Biochemist: A phenylalanine at the end of a helix marks this site on the target, an HTH gntR-type domain-containing protein from Streptosporangiales. The binder is a nanobody, numbered sequentially along its chain.

The target sequence is: MSPRSTPWGTYAQIADALRTRITDGDLAPGSPLPSEAALGQEFGVSRTTIRRALASLESEKLIRPLPGTGRVVCDPDGQEDGSTQQPQYRRIATDLRAQITDGVLAPGAALPSEAAIVQTYQVSRGTARQALSDLEGAGLIRSVHGKGRFVRGPENPSR

The starting nanobody is: QWQLVESGGGLVQAGGSLRLSCTASGFDFSKAMMGWYRQTAGNEREWVALISHLGTTYYADSVKGRFTISRDNAKNTVYLQMNSLKPEDTAVYYCTAIVLDEETGEDTEYWGQGTPVTVSS

Predicted complex (target, then binder):
Amino acid sequence: MSPRSTPWGTYAQIADALRTRITDGDLAPGSPLPSEAALGQEFGVSRTTIRRALASLESEKLIRPLPGTGRVVCDPDGQEDGSTQQPQYRRIATDLRAQITDGVLAPGAALPSEAAIVQTYQVSRGTARQALSDLEGAGLIRSVHGKGRFVRGPENPSR
Amino acid sequence: QWQLVESGGGLVQAGGSLRLSCTASGFDFSKAMMGWYRQTAGNEREWVALISHLGTTYYADSVKGRFTISRDNAKNTVYLQMNSLKPEDTAVYYCTAIVLDEETGEDTEYWGQGTPVTVSS
């Protein structure tokens, strides 16, 4: 029994749901998103979880903060700094995922520490942590308290 | 003390249908955000659908139009109706529940054990 205060995948589900509404056009470019409070009520989750979901969409350049208004859907044509098509944590997660798939990181192998990821990819500790959390939420790695994170074997991922 | 019990998985031909069920106990189902994930061997978990405690539904692009999530609060059960199944829908399907604890302000996430679905071509 090792409950975490931050649930697995919770913010990712909400981010995915909102991303779908943005890509489908249900939330048009330039339009405001519902408030954090309204989203919390809609999904039945904490504001902390909503903020994390929105941060994920911001890092993808799908929404942006607008002081006094909250967040708005980005215009895909009008945003210049779009050279980053994918959040850095997802690029890191994709790279590590490829290493797992290619067998470079075998089942049971330790992943790089947060500090090692910071050094290798030149990112913040928060970005490194989010990349590892993404892999854990996807069922590819597991955390062992005091020992780090490890590639899951071919076991039931709900464990 | 909580449980999420999935059922309804199995083997089906491409183009066929299955209905997954997930019955919850040990928490207030009427306040839960319910969802489904799926995972194939060697791949990351893929979000499939969610239904809020208010009944609003959301779907992944890969299943939109083919899958329908619904809930019956009287039976503490969430359903996933899967129509027009394709071989790429083959996976273990996991029921999830997320419940906000109003006293702590923290979310608790529950996962079922998974129910396998195989779609043969």
């Amino acid at each position: 029994m090792s409950p975490r205060s931050t649930p697995w995948g919770t913010y990712a589900q909400i981010a995915d749901a909102l991303r779908t509404r943005i890509t489908d056009g249900d939330l048009a470019p330039g339009s405001p998103l519902p408030s954090e409070a309204a989203l919390g009520q809609e999904f039945g989750v904490s504001r902390t979880t909503i903020r994390r979901a929105l941060a994920s969409l911001e890092s993808e350049k799908l929404i942006r903060p607008l002081p006094g208004t909250g967040r708005v859907v980005c215009d895909p044509d009008g945003q210049e700094d779009g050279s980053t098509q994918q959040p850095q944590y997802r690029r890191i997660a994709t790279d590590l995922r490829a290493q797992i798939t290619d067998g470079v990181l075998a089942p049971g192998a330790a992943l790089p520490s947060e500090a090692a990821i910071v050094q290798t990819y030149q990112v913040s500790r928060g970005t490194a942590r989010q990349a590892l959390s993404d892999l854990e939420g996807a069922g590819l790695i597991r955390s062992v308290h005091g020992k780090g994170r490890f590639v899951r074997g071919p076991e039931n991922p709900s464990r | 003390q909580w449980q999420l019990v999935e059922s309804g998985g199995g083997l089906v031909q491409a183009g066929g249908s299955l209905r997954l069920s997930c019955t919850a106990s040990g928490f207030d189902f009427s306040k839960a955000m319910m969802g489904w994930y799926r995972q194939t061997a060697g791949n990351e978990r893929e979000w499939v659908a969610l239904i809020s405690h208010l009944g609003t539904t959301y779907y992944a692009d890969s299943v939109k139009g083919r899958f329908t999530i619904s809930r019956d609060n009287a039976k503490n059960t969430v359903y996933l109706q899967m129509n027009s199944l394709k071989p790429e829908d083959t996976a273990v399907y996991y029921c999830t529940a997320i419940v906000l604890d109003e006293e702590t302000g923290e979310d608790t996430e529950y996962w079922g054990q998974g129910t396998p679905v195989t779609v043969s071509s």

Structural biologist: Every structure and every effect on binding here is computed, with nothing measured.

Biochemist: The starting nanobody is the current lead. What does the substitution L54F do in its CDR2 loop?

Structural biologist: L54 only grazes the target's Q41 and E42. Predicted affinity is about the same with phenylalanine. The ring rests against both residues, and binder L50 gains contact with target A17, but the extra packing brings no evident benefit.

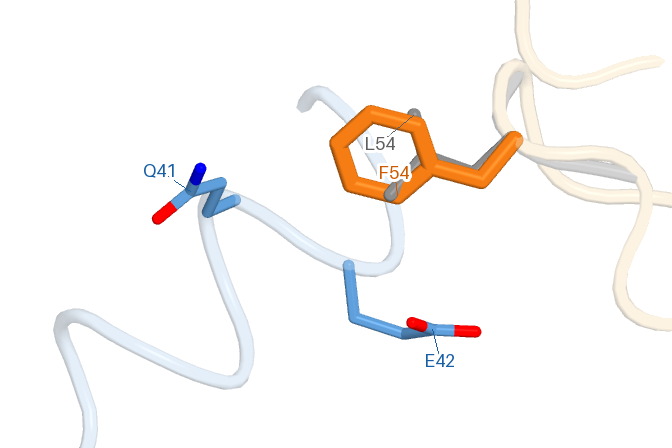
L54F beside target Q41 and E42, with the old binder overlaid on the new pose, the old side chain gray, the new one orange and target residues blue. Dashes in these pictures mark polar contacts in a single prediction; some don't hold up in repeat predictions, and the text doesn't count them.

Biochemist: And Y58L, in the same loop?

Structural biologist: Y58 lies against target A17, R21 and F43, the phenylalanine you mention, and hydrogen-bonds to E42. Leucine is predicted to weaken binding greatly. No reliable pose emerges, but leucine lacks both the broad ring and the hydroxyl that this patch probably needs.

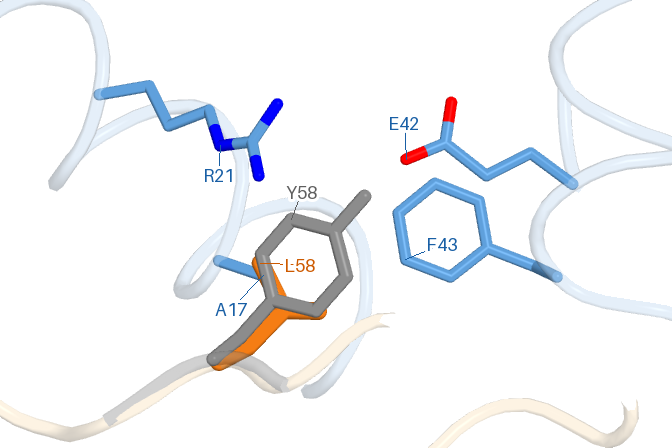
Y58L overlaid on the earlier pose, with target A17, R21, E42 and F43.

Biochemist: What about E109W in CDR3?

Structural biologist: E109 touches target W8 and hydrogen-bonds to T10. This candidate is far less likely to bind, by the model, and its placement is uncertain. The indole may be too bulky for the space beside that target loop.

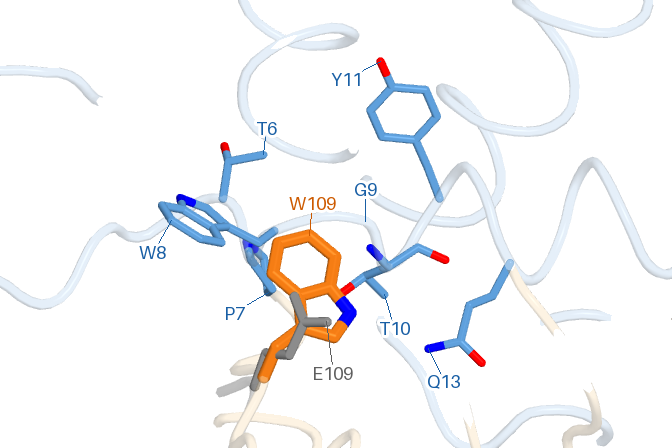
E109W overlaid on the earlier pose, near target W8, T10 and Q13.

Biochemist: How does E109Q compare?

Structural biologist: It removes the charge from that same contact with W8 and T10, and predicted affinity hardly moves. Glutamine sits against target T10 and hydrogen-bonds to its backbone, while binder L50 picks up target A17. The negative charge seems dispensable.

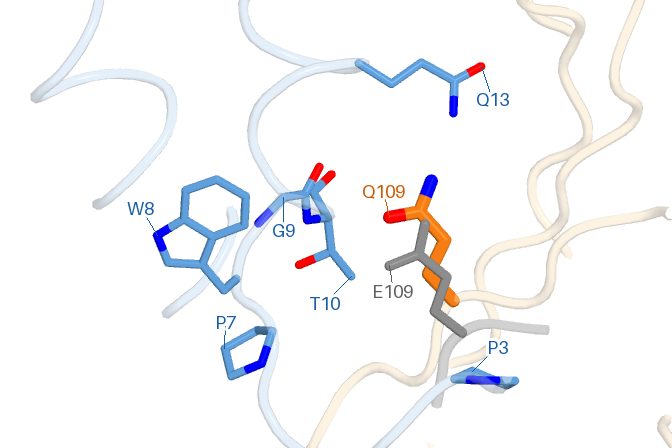
E109Q with target W8, G9, T10 and Q13.

Biochemist: What happens with M33Y in CDR1?

Structural biologist: M33 nestles against the target's hydrophobic I14 and F43. With tyrosine, predicted affinity is much lower, and there is no dependable pose. Flexible methionine presumably fits a space that a rigid ring with a polar tip cannot.

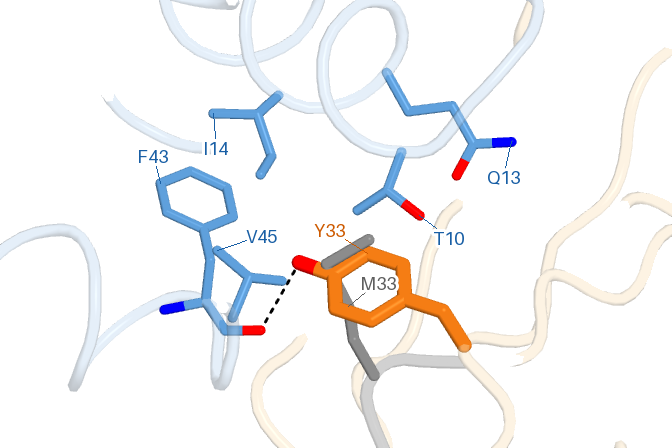
M33Y with target Q13, I14, F43 and V45.

Biochemist: And E109G?

Structural biologist: That removes the side chain that meets target W8 and T10. The candidate is about as likely to bind as the current lead, by the model. The pose shifts, and G109 forms a backbone-to-backbone hydrogen bond with target R4. Binder W47 leaves target Q13, and binder H53 loses its bond to target Q41, so gains and losses may cancel.

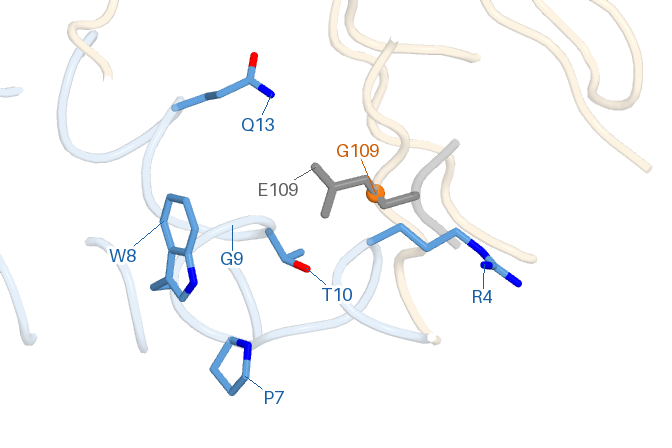
E109G with target R4, W8 and T10.

Biochemist: What does T57Y do in CDR2?

Structural biologist: T57 has no consistent contact with the target, and predicted affinity stays level. Tyrosine finds no steady partner either, which probably explains it. Elsewhere, binder R45 nears the similarly charged target R4, and binder E109 slips off target W8.

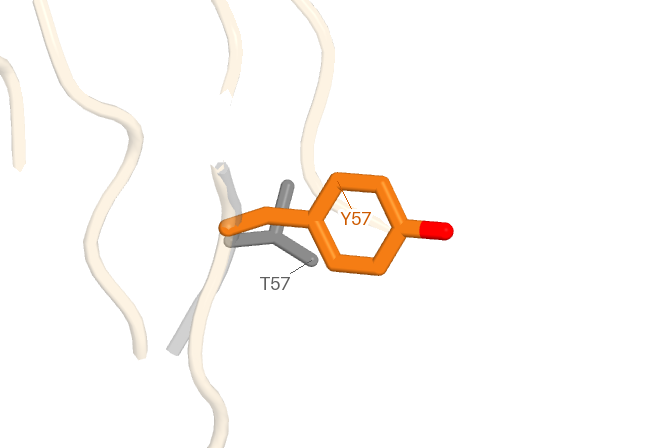
T57Y, with no target residue close enough to be drawn.

Biochemist: And S52R?

Structural biologist: S52 hydrogen-bonds to the backbone of target E42. Arginine is predicted to weaken binding sharply, leaving the pose unresolved. A serine so close to the target's main chain likely leaves no room for a long side chain.

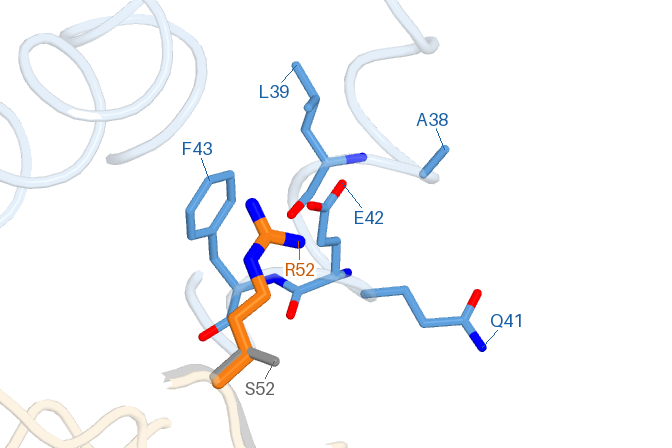
S52R overlaid on the earlier pose, near target Q41, E42 and F43.

Biochemist: How does E109M fare?

Structural biologist: The current lead still has glutamate against target W8 and T10. Predicted affinity is lower with methionine, and no pose can be trusted. Since glutamine and glycine are tolerated and tryptophan is not, I infer that sizeable hydrophobic side chains suit this spot poorly.

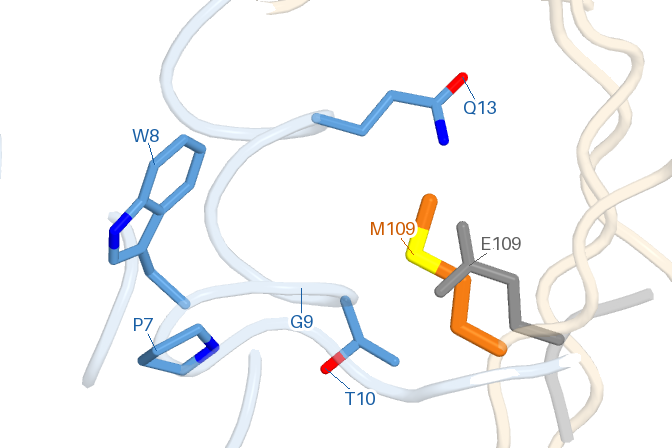
E109M with target W8, T10 and Q13.

Biochemist: What about D107I, also in CDR3?

Structural biologist: D107 lies against target V45 and S46, hydrogen-bonding to the S46 backbone and the S46 and T49 hydroxyls. Isoleucine makes the nanobody far less likely to bind, by the model. Its contacts are uncertain, but a hydrocarbon side chain cannot accept those bonds, which is the probable cost.

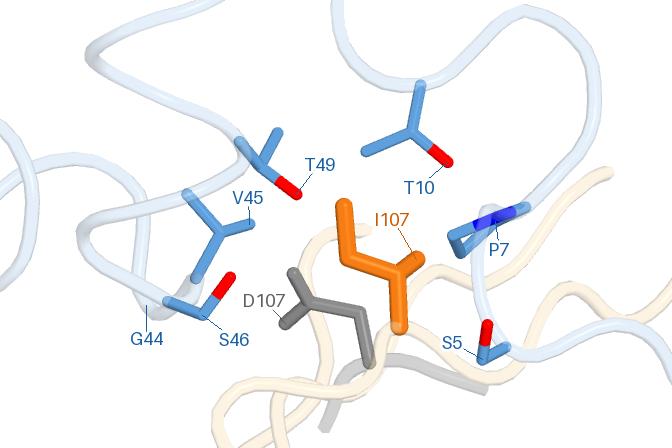
D107I overlaid on the earlier pose, near target V45, S46 and T49.

Biochemist: And Y58W?

Structural biologist: This swaps one aromatic for another over target A17, R21 and F43, beside E42. Predicted affinity falls, and the complex has no settled arrangement. The loss is smaller than with leucine, suggesting that a ring helps but tyrosine's shape or hydroxyl also matters.

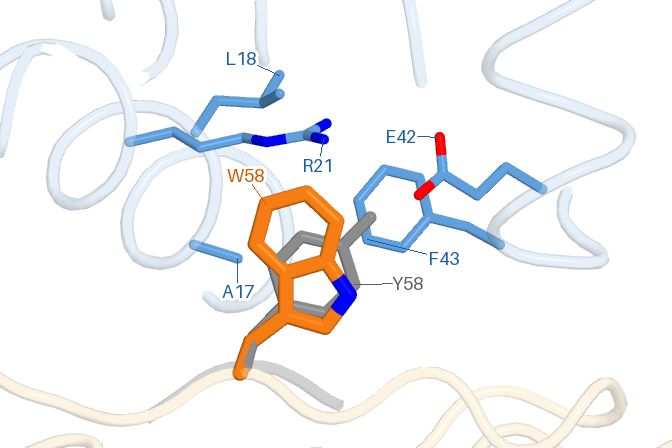
Y58W with target A17, R21, E42 and F43.

Biochemist: What does D107S do?

Structural biologist: It puts a small polar residue where aspartate bonds to target S46 and T49. The substitution is predicted to weaken binding, and it yields no convincing pose. Serine is shorter and neutral, so it probably cannot reproduce the carboxylate's hydrogen bonds.

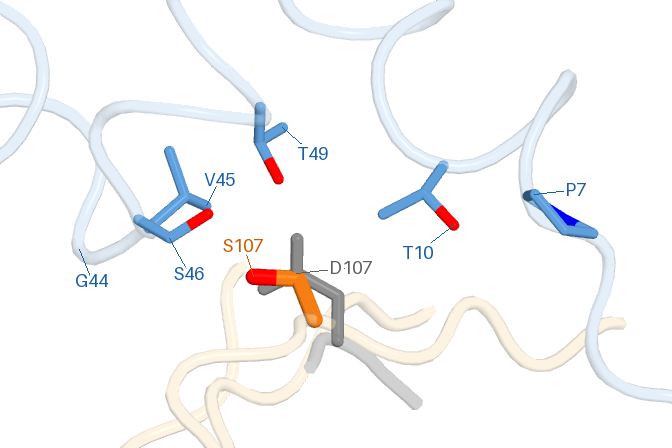
D107S with target V45, S46 and T49.

Biochemist: How about H53R in CDR2?

Structural biologist: H53 hydrogen-bonds to the backbone of target Q41 and rests on G44. Predicted affinity is higher, and this candidate becomes the current lead. Arginine keeps those contacts and adds a backbone-to-backbone bond with target E42, while binder L50 and S52 settle against target A17 and F43, respectively. The gain may come from how the loop sits, since no salt bridge appears.

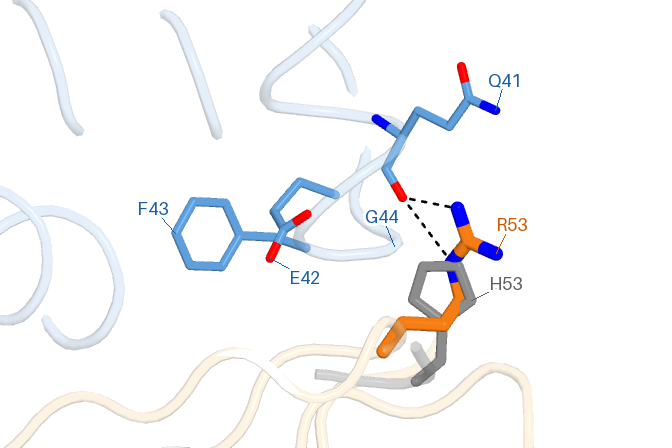
H53R with target Q41, E42, F43 and G44.

Biochemist: With R53 carried forward, what does L100F do?

Structural biologist: L100, in CDR3, leans on target V45 and S46. The candidate is less likely to bind, by the model. Phenylalanine keeps that packing and adds a backbone bond to target G44, but binder S52 loses a hydrogen bond to the target's E42 side chain. The larger ring may disturb the neighbouring CDR2 loop.

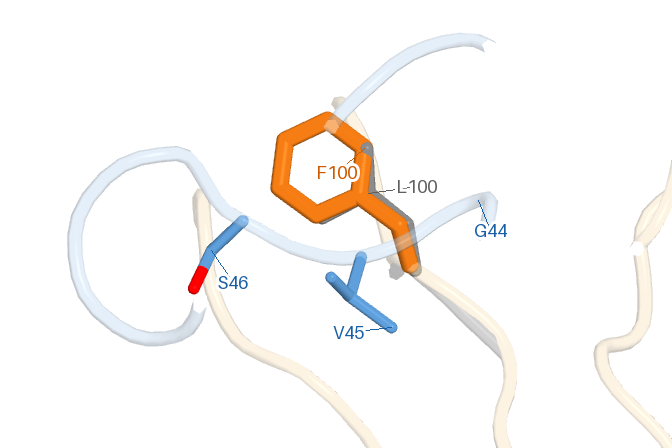
L100F near target G44, V45 and S46, with the old binder overlaid on the new pose.

Biochemist: And D107R?

Structural biologist: That reverses the charge of the residue bonded to target S46 and T49. Predicted affinity drops steeply, with no credible pose. Arginine is long and donates hydrogen bonds, whereas this site appears to need a compact acceptor.

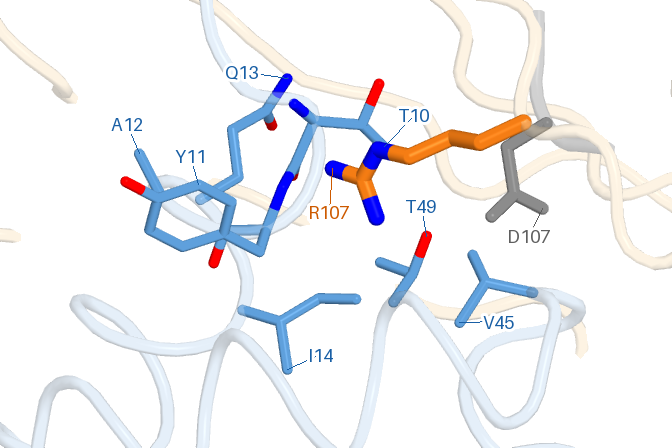
D107R overlaid on the earlier pose, near target T10, V45 and T49.

Biochemist: What about T56S in CDR2?

Structural biologist: In the current lead, T56 hydrogen-bonds to target E42. Serine is predicted to strengthen binding, so it is kept. Its hydroxyl preserves the bond, and binder L54 gains a main-chain bond to the backbone of E42. Losing the methyl group may let the loop lie closer.

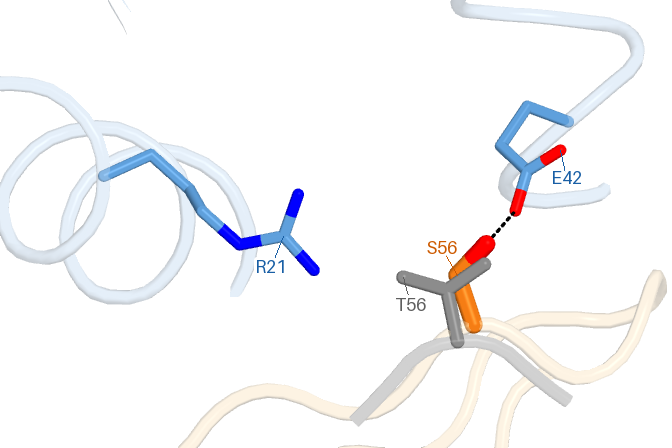
T56S with target R21 and E42.

Biochemist: On top of R53 and S56, what does I98V do?

Structural biologist: I98, in CDR3, now touches target T10 and V45. The valine candidate is more likely to bind, by the model, and takes over as the current lead. V98 retains only the T10 contact. A shorter side chain might ease crowding, but the contacts alone do not explain the gain.

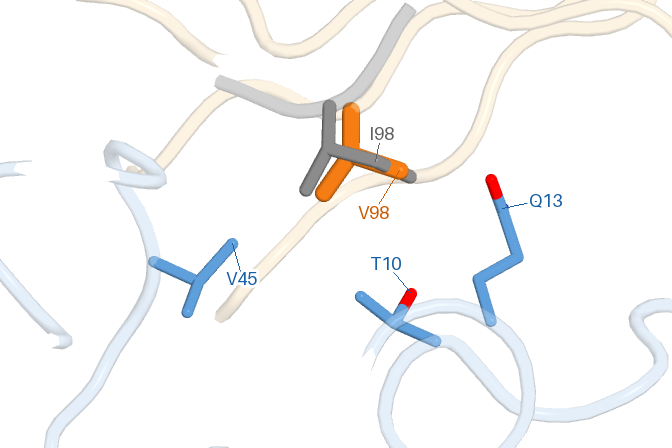
I98V with target T10, Q13 and V45.

Biochemist: And D107S in this background?

Structural biologist: D107 still lies against target V45 and bonds to S46 and T49. Predicted affinity is much lower with serine. It merely brushes those residues, and binder S52 loses its bond to the backbone of target E42. That suggests the aspartate helps position the binder beyond its own loop.

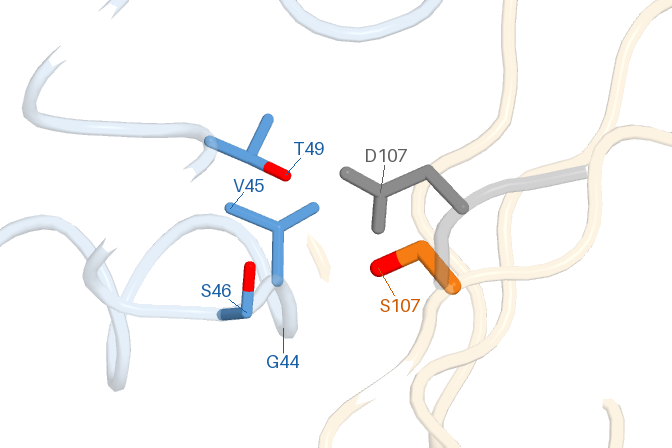
D107S with target G44, V45, S46 and T49.

Biochemist: Which candidate is best overall?

Structural biologist: The one carrying H53R, T56S and I98V. Its predicted affinity is much higher than the starting nanobody's, though confidence in the modelled interface is only moderate.

Its sequence is: QWQLVESGGGLVQAGGSLRLSCTASGFDFSKAMMGWYRQTAGNEREWVALISRLGSTYYADSVKGRFTISRDNAKNTVYLQMNSLKPEDTAVYYCTAVVLDEETGEDTEYWGQGTPVTVSS

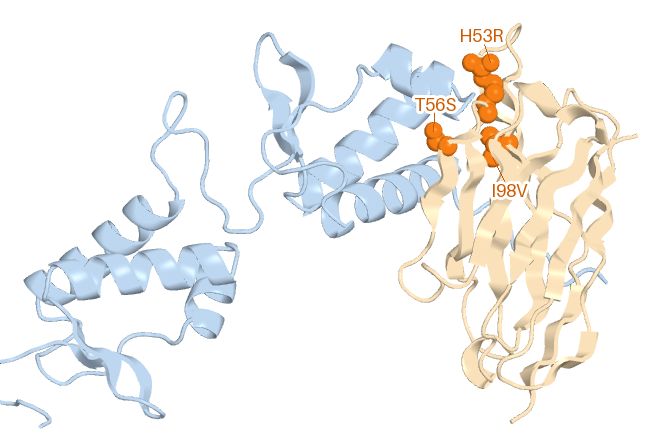
The whole final complex, with the target pale blue, the binder pale orange and the side chains from H53R, T56S and I98V as orange spheres.

Biochemist: So what does this target want from a binder?

Structural biologist: The predictions favor a snug cover over target F43, with flexible methionine at binder position 33 and tyrosine at 58, together with aspartate at 107 to accept hydrogen bonds from target S46 and T49. Along target Q41 and E42, they favor a closely hydrogen-bonded CDR2, with serines at 52 and 56 and arginine at 53. In CDR3, modest aliphatic side chains are preferred: valine at 98 against target T10, and leucine at 100 against target V45 and S46.

Binder positions 54 and 57 accept the aromatics tried without benefit, and 109 tolerates glutamine or glycine. The predictions argue against extra bulk at 33, 52 or 100, large hydrophobic residues at 109, and replacing Y58 or D107.